Q: The target is an S-adenosyl-L-methionine-dependent methyltransferase from Hyphomicrobiales.

Target sequence: MAAVENVSDTAFWVAHYRARESARPDALFHDPLAERLSGTHGDAIARAIPGGVMTGWIVSLRTIIIDDFLRYAIGQGVDLILNLGAGLDTRPYRLDALDQKVTWVEVDYPAMIAYKEKQLASETPRCRLERVKLDLADPVARRSFLAGMNARSKNILVLTEGVLPYLSNEAVGALADDLHRQSNVRFWIADYMSSQALRFRRRFSRRHLRNAAFKFAPDDWFAFFDSRGWQCSDMHYYLEEATKVHRPLHLPLPFRIMMFLRWLASTPAQRKQAGKFAGFALLVPKVA

Starting minibinder: MTDDEKEFFKIFSEALKLRPEFGSNKEMLNWQDDQIEKSPIKNKEEYKDYAIFIFYLFASPNED

A model of the two together, with the target as the first chain:
Amino acid sequence: MAAVENVSDTAFWVAHYRARESARPDALFHDPLAERLSGTHGDAIARAIPGGVMTGWIVSLRTIIIDDFLRYAIGQGVDLILNLGAGLDTRPYRLDALDQKVTWVEVDYPAMIAYKEKQLASETPRCRLERVKLDLADPVARRSFLAGMNARSKNILVLTEGVLPYLSNEAVGALADDLHRQSNVRFWIADYMSSQALRFRRRFSRRHLRNAAFKFAPDDWFAFFDSRGWQCSDMHYYLEEATKVHRPLHLPLPFRIMMFLRWLASTPAQRKQAGKFAGFALLVPKVA
Amino acid sequence: MTDDEKEFFKIFSEALKLRPEFGSNKEMLNWQDDQIEKSPIKNKEEYKDYAIFIFYLFASPNED
């Protein structure tokens, strides 16, 4: 209800930064519809929330990480993609791996779906596109939806982008169990945050996103999903991806000096763990 | 360095000197946030966020 409305506002915020990335001469991806979807509402949110350098950097890197996971999974035979909490994602219109052999199903609240359909009515998706108005917090409706999807394909991918952090450990666990019961779900793309990243994001959200608090905080992220039948097949971390694509995080000079001093004072284990601060995981079901 | 950057360096240097006197890293971070708030720094919220990010980037799991 109110928390979901605040999550809807974050979709405009995220779309704003995809539009800013797309406008760069050295853009990592091109999302020509993001500016239209973000609109003046996204501009206003971005002005009101400080730290746009970090947010834009994260949005750019997670977009290319998820795009790469999707390309990989489609190459492995995925032909049904369930984007749970789709927000203002435009991949059905831009992602090069998509064609008419793939069905993309977006799930969100009625108001978000209606806005998106109105804004994109004149656009032609690259794939078969369906939009479903559904409250994913309703476990009966969710399980019925998933069972229906499972009957339609042998090779299903689930995407949750910017959804899990706002759910309790119990709610993420229930979703993981419901997804694992679906025999034809082969991949799950999910947000990863280290314990350090969770502590940072909780302070950030308390100050800036008071109605969109980060709740998901497992003691051990990998063990949490493993205990529910999901093993991590591949990890892409933002800092490592940034190095790969030559997109460093640029902070004002004193923070770069502070970062260097912290690095000097850290152990090799802390330096290694710093590189694994946050990112995205490709999860696969554990097979007995 | 800009005036904001110089002001932050003063706060950061003081935090390092006082580190042994704080009961926890959380207490030190709260002190630093308060110093930024009281300072002439114009981009207060961004500076708080950057400082906290860098702290947690190298923190151990038990730290704080």

All structures and binding effects here are computed predictions, not measurements.

How does E45I+E63Y fare? Binder Glu45 touches the target's Pro50 and His208 and salt-bridges its Arg207, while Glu63's backbone hydrogen-bonds to target Arg199.

A: The mutant underperforms the start by a wide margin in silico. Ile45 keeps only Pro50, and Tyr63 finds no stable contact. Losing the charge pair probably hurts, though either substitution could be responsible.

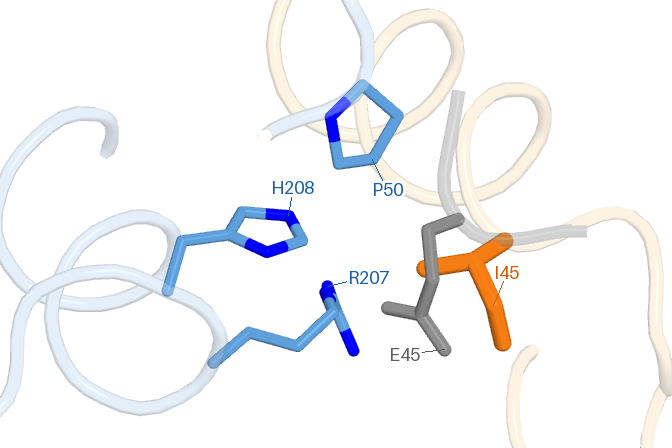
E45I beside target Pro50, Arg207 and His208, with the old side chain gray, the new one orange and target residues blue. Dashes in these pictures mark polar contacts in a single prediction; the description keeps to bonds found in a majority of the models.

Q: What about Y50F+F58E? In the binder's third helix, Tyr50 rests on target Met54, Leu251, Pro252 and Phe255. Phe58 lies against target Met259, Arg262, Trp263 and Ala274.

A: It underperforms badly in silico. Phe50 keeps the same partners, whereas Glu58 loses Met259 and Ala274. A carboxylate in this largely nonpolar pocket is the likelier culprit.

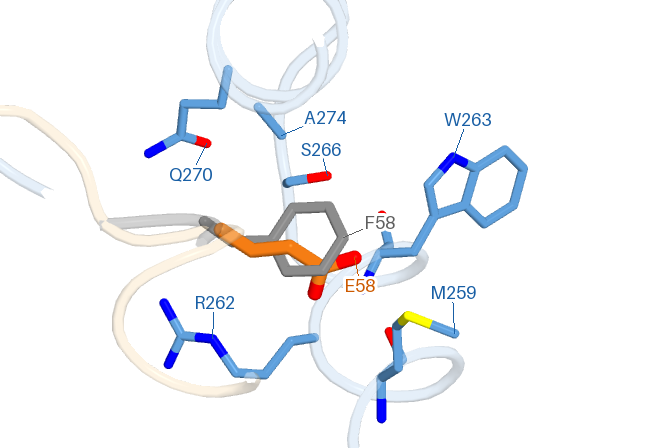
F58E among target Met259, Arg262, Trp263 and Ala274.

Q: L57Q+F58Y changes binder Phe58 together with Leu57, which contacts target Ala274 and Phe277. What happens?

A: In silico, this mutant underperforms the start. Gln57 hydrogen-bonds to Ala274's backbone, and Tyr58 reaches target Ser266 and Arg271 but leaves Met259. The added polarity may not repay the lost packing.

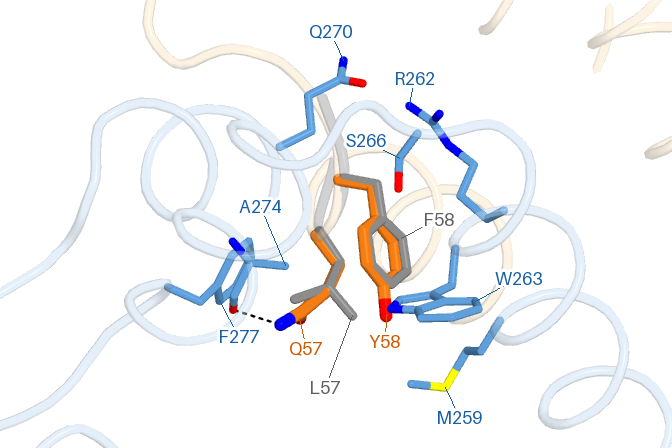
L57Q+F58Y near target Met259, Trp263, Ala274 and Phe277.

Q: And A51R+F55W? Binder Ala51 grazes target Phe255 and Met258, and Phe55 meets target Arg262 through packing and a backbone hydrogen bond.

A: The pair heavily underperforms in silico, and no reliable binding arrangement emerges. Both side chains grow, so crowding is plausible, but there are no contacts to confirm it.

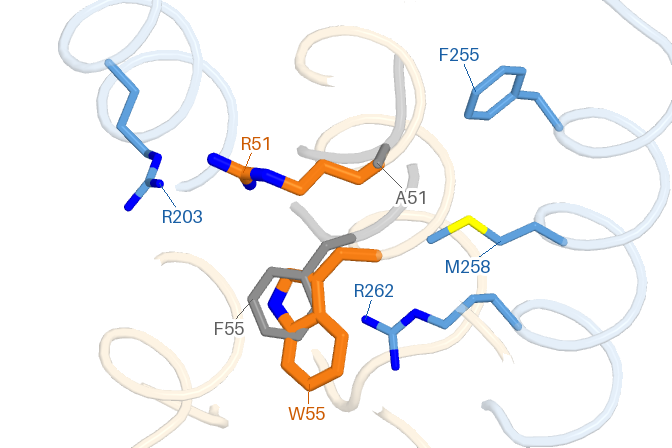
A51R+F55W laid onto the earlier design's pose, near target Phe255, Met258 and Arg262.

Q: What does Y50I do alone, where the binder's tyrosine touches target Met54, Leu251, Pro252 and Phe255?

A: It performs about like the start in silico and is not kept. Ile50 retains all but Pro252, suggesting that nonpolar bulk suffices without a ring or hydroxyl.

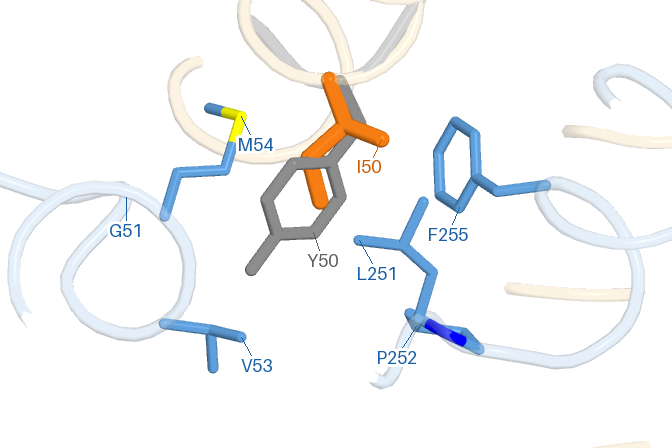
Y50I beside target Met54, Leu251, Pro252 and Phe255.

Q: Next is F12W+I54F. Phe12, in the binder's first helix, touches target Met258 and Leu261. Binder Ile54 sits among target Leu251, Phe255, Met258, Met259 and Arg262.

A: This one underperforms severely in silico. Trp12 adds target Ile257, but Phe54 loses Met258 and Arg262, and binder Phe55 loses its hydrogen bond. The larger rings may push the helices out of place.

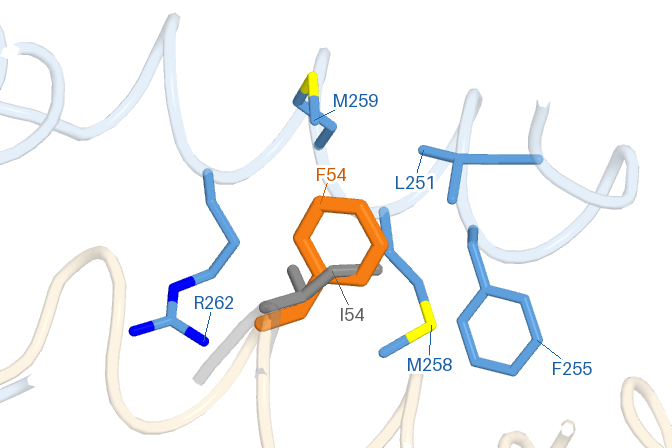
I54F among target Leu251, Phe255, Met258, Met259 and Arg262.

Q: How about K26Q+F53V? Binder Lys26 only brushes target Arg203, while Phe53 nestles against target Met54, Phe200, Leu249 and Phe277.

A: In silico it underperforms by far, with no dependable placement on the target. Valine probably leaves the phenylalanine's pocket underfilled, although K26Q may contribute.

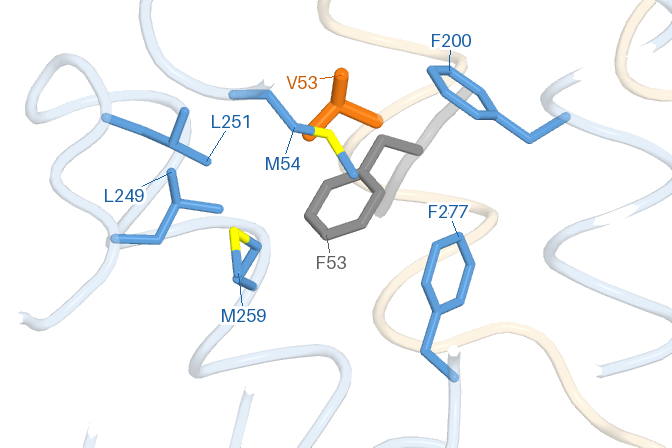
F53V among target Met54, Phe200, Leu249 and Phe277.

Q: E5A+E63D shortens binder Glu5, which leans on target Pro254, and Glu63, whose backbone bonds to target Arg199. Does it matter?

A: The mutant roughly matches the start in silico, so the start stays. Ala5 and Asp63 preserve those interactions, which apparently need no long side chain.

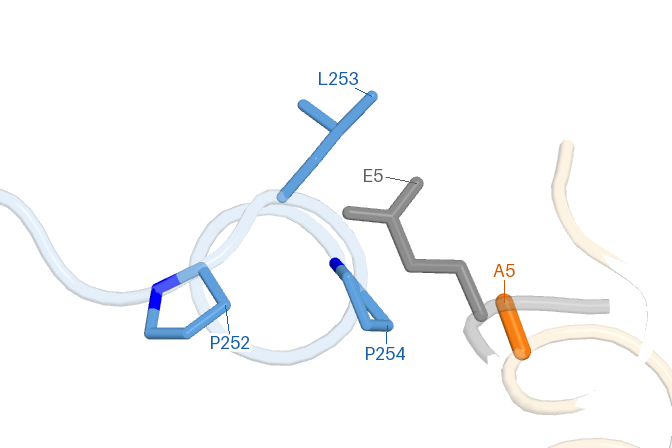
E5A beside target Pro252, Leu253 and Pro254.

Q: What of Y50R+F58H? Binder Tyr50 covers the target patch around Met54 and Leu251, and Phe58 the pocket by Met259 and Trp263.

A: It underperforms sharply in silico. Arg50 holds only target Pro252 and Phe255, and His58 gains target Ser266 but loses Met259. Both bring polarity to greasy surfaces, a likely shared cost.

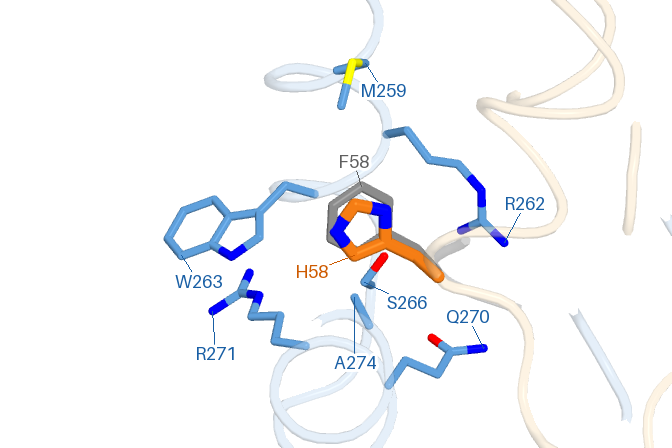
F58H near target Met259, Arg262, Trp263 and Ser266.

Q: M1F+A59Y alters the binder's loops. Met1 scarcely reaches target Leu253, and Ala59's backbone hydrogen-bonds to target Gln196. What follows?

A: Little changes in silico, and neither substitution is kept. Phe1 settles on Leu253 and Tyr59 on target Gln196 and Arg199, but binder Ser60 and Pro61 lose backbone bonds to Arg199. Gains and losses may cancel.

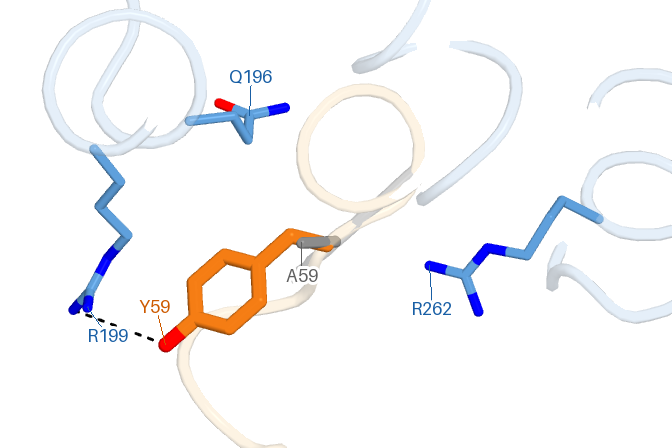
A59Y beside target Gln196, Arg199 and Arg262.

Q: And F9L+D49Y? Binder Phe9 touches target Pro254 and Ile257. Binder Asp49 contacts target Phe204, salt-bridges Arg207 and hydrogen-bonds to His208.

A: It outperforms the start in silico and becomes the best design so far. Leu9 keeps only Pro254, while Tyr49 spreads across target Pro50, Gly51, Met54, Phe200 and Phe204. Covering that nonpolar surface plausibly outweighs the lost polar bonds, though F9L's share is unknown.

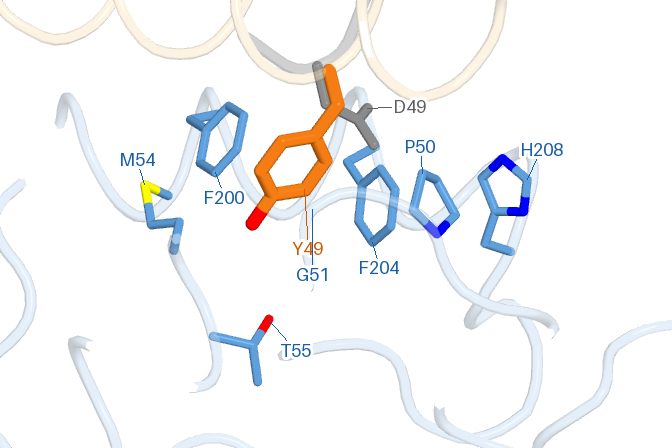
D49Y among target Pro50, Gly51, Met54, Phe200 and Phe204.

Q: On that background, what does L29Q+F53I do? Leu29, in the binder's second helix, touches target Arg203, and Phe53 fills the pocket of target Met54, Phe200, Leu249 and Phe277.

A: The mutant underperforms the best design so far in silico. Gln29 hardly reaches Arg203, and Ile53 loses Leu249 and Phe277. Like valine, isoleucine may be too short, although neither appears alone.

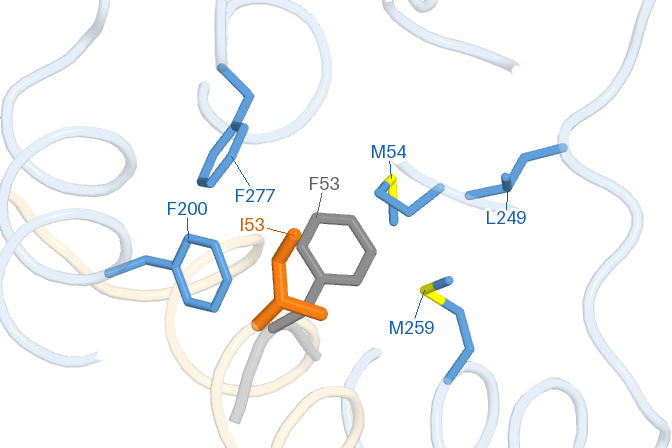
F53I among target Met54, Phe200, Leu249 and Phe277.

Q: What about F8M, where the binder's ring lies on target Pro254, Phe255 and Met258?

A: F8M outperforms the best design so far in silico and is carried forward. Met8 keeps Pro254 and Phe255, and binder Tyr50 regains target Pro252. A flexible side chain may let neighbors settle better, but the contacts explain little.

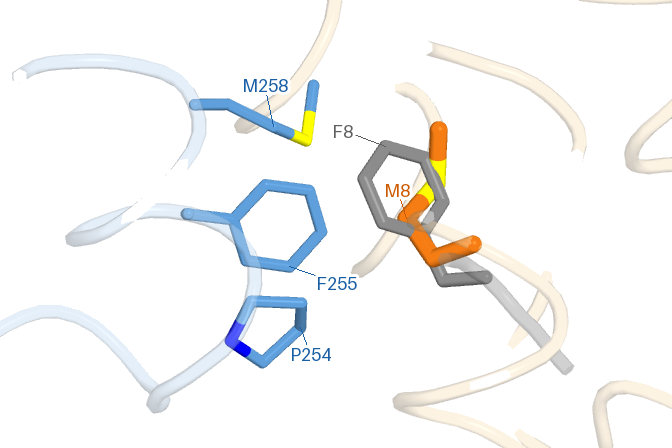
F8M beside target Pro254, Phe255 and Met258.

Q: Binder Leu57 now touches target Met259, Ala274 and Phe277. How does L57N fare?

A: It ties, roughly, with the best design so far in silico and is set aside. Asn57 keeps Phe277 and hydrogen-bonds to target Ala197's backbone, perhaps offsetting lost packing. This tolerance hints that F58Y was the costlier partner in L57Q+F58Y.

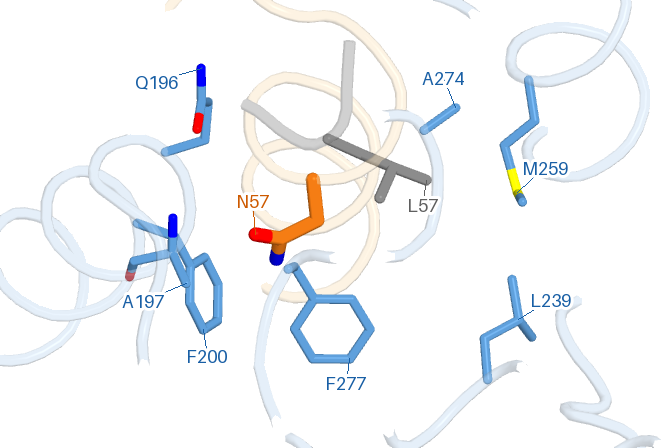
L57N near target Ala197, Met259, Ala274 and Phe277.

Q: And E5F, replacing the binder glutamate that rests on target Pro254?

A: In silico, it underperforms the best design so far. Phe5 adds target Leu253 and Ile257, but binder Leu9 loses Pro254. Since alanine is tolerated here, the ring may be crowding its neighbor.

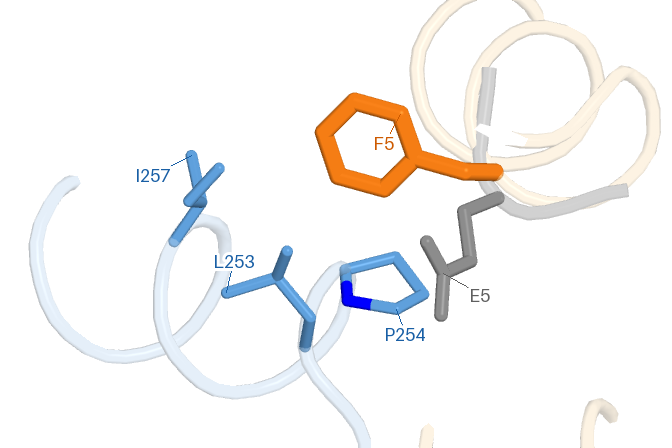
E5F beside target Leu253, Pro254 and Ile257.

Q: What comes of F12L+D33K? Binder Phe12 now touches target Met258, and Asp33 salt-bridges target Arg203.

A: The mutant outperforms the best design so far in silico and takes its place. Leu12 contacts target Ile257 and Met258, and binder Leu16 reaches target Leu261. Lys33 puts a positive charge near Arg203, which should repel, so better first-helix packing is the likelier, though unproven, cause.

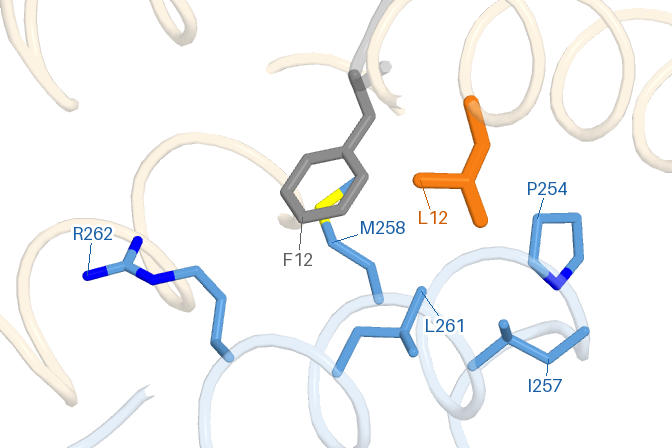
F12L near target Ile257, Met258 and Leu261.

Q: How does I52E+Y56Q do? Binder Ile52 touches target Phe200, and Tyr56 lies along target Arg199, Phe200 and Arg203.

A: It comes out about level with the best design so far in silico and is not adopted. Glu52 salt-bridges Arg203 and Gln56 hydrogen-bonds to Arg199, both still touching Phe200. Polar bonds seem able to replace nonpolar bulk at this arginine-lined edge.

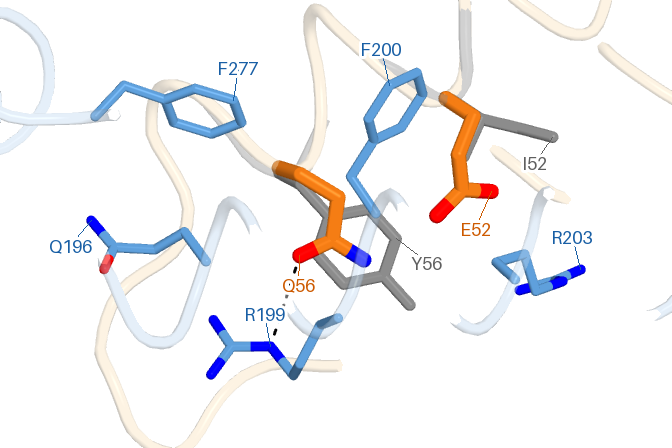
I52E+Y56Q near target Arg199, Phe200, Arg203 and Phe277.

Q: Which design is best overall?

A: The one carrying F8M+F9L+F12L+D33K+D49Y. It far outperforms the start in silico, with a confidently predicted interface.

Final sequence: MTDDEKEMLKILSEALKLRPEFGSNKEMLNWQKDQIEKSPIKNKEEYKYYAIFIFYLFASPNED

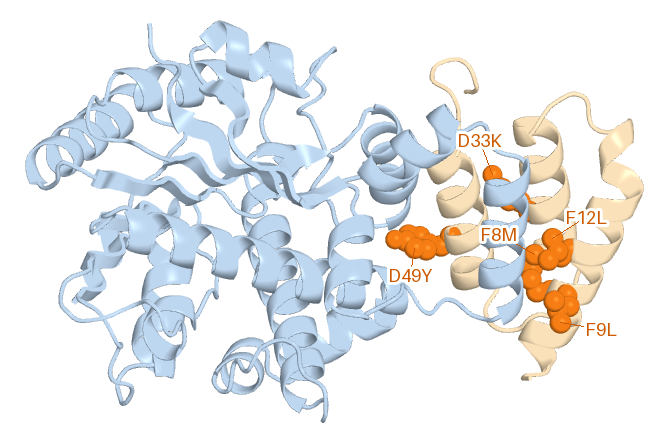
The final complex, with the target pale blue, the binder pale orange and side chains that differ from the start as orange spheres.

Q: What does this target want from a binder?

A: The predictions favor a nonpolar face on the binder's third helix. Tyr49 covers target Met54, Phe200 and Phe204, Phe53 reaches target Leu249 and Phe277, Ile54 fits against target Met258 and Met259, and Phe58 lies by target Met259 and Trp263. Binder position 50 accepts tyrosine or isoleucine, while 52, 56 and 57 tolerate polar groups that find partners. Glu45's salt bridge to target Arg207 looks worth keeping.

On the binder's first helix, they favor methionine or leucine over phenylalanine at 8, 9 and 12, facing the target stretch from Pro254 to Met258. They disfavor a bulky ring at 5, smaller residues at 53, polar groups at 58, arginine at 50 and extra bulk at 51, 54 or 55. Most of these preferences come from paired substitutions, so they remain inferences for any single position.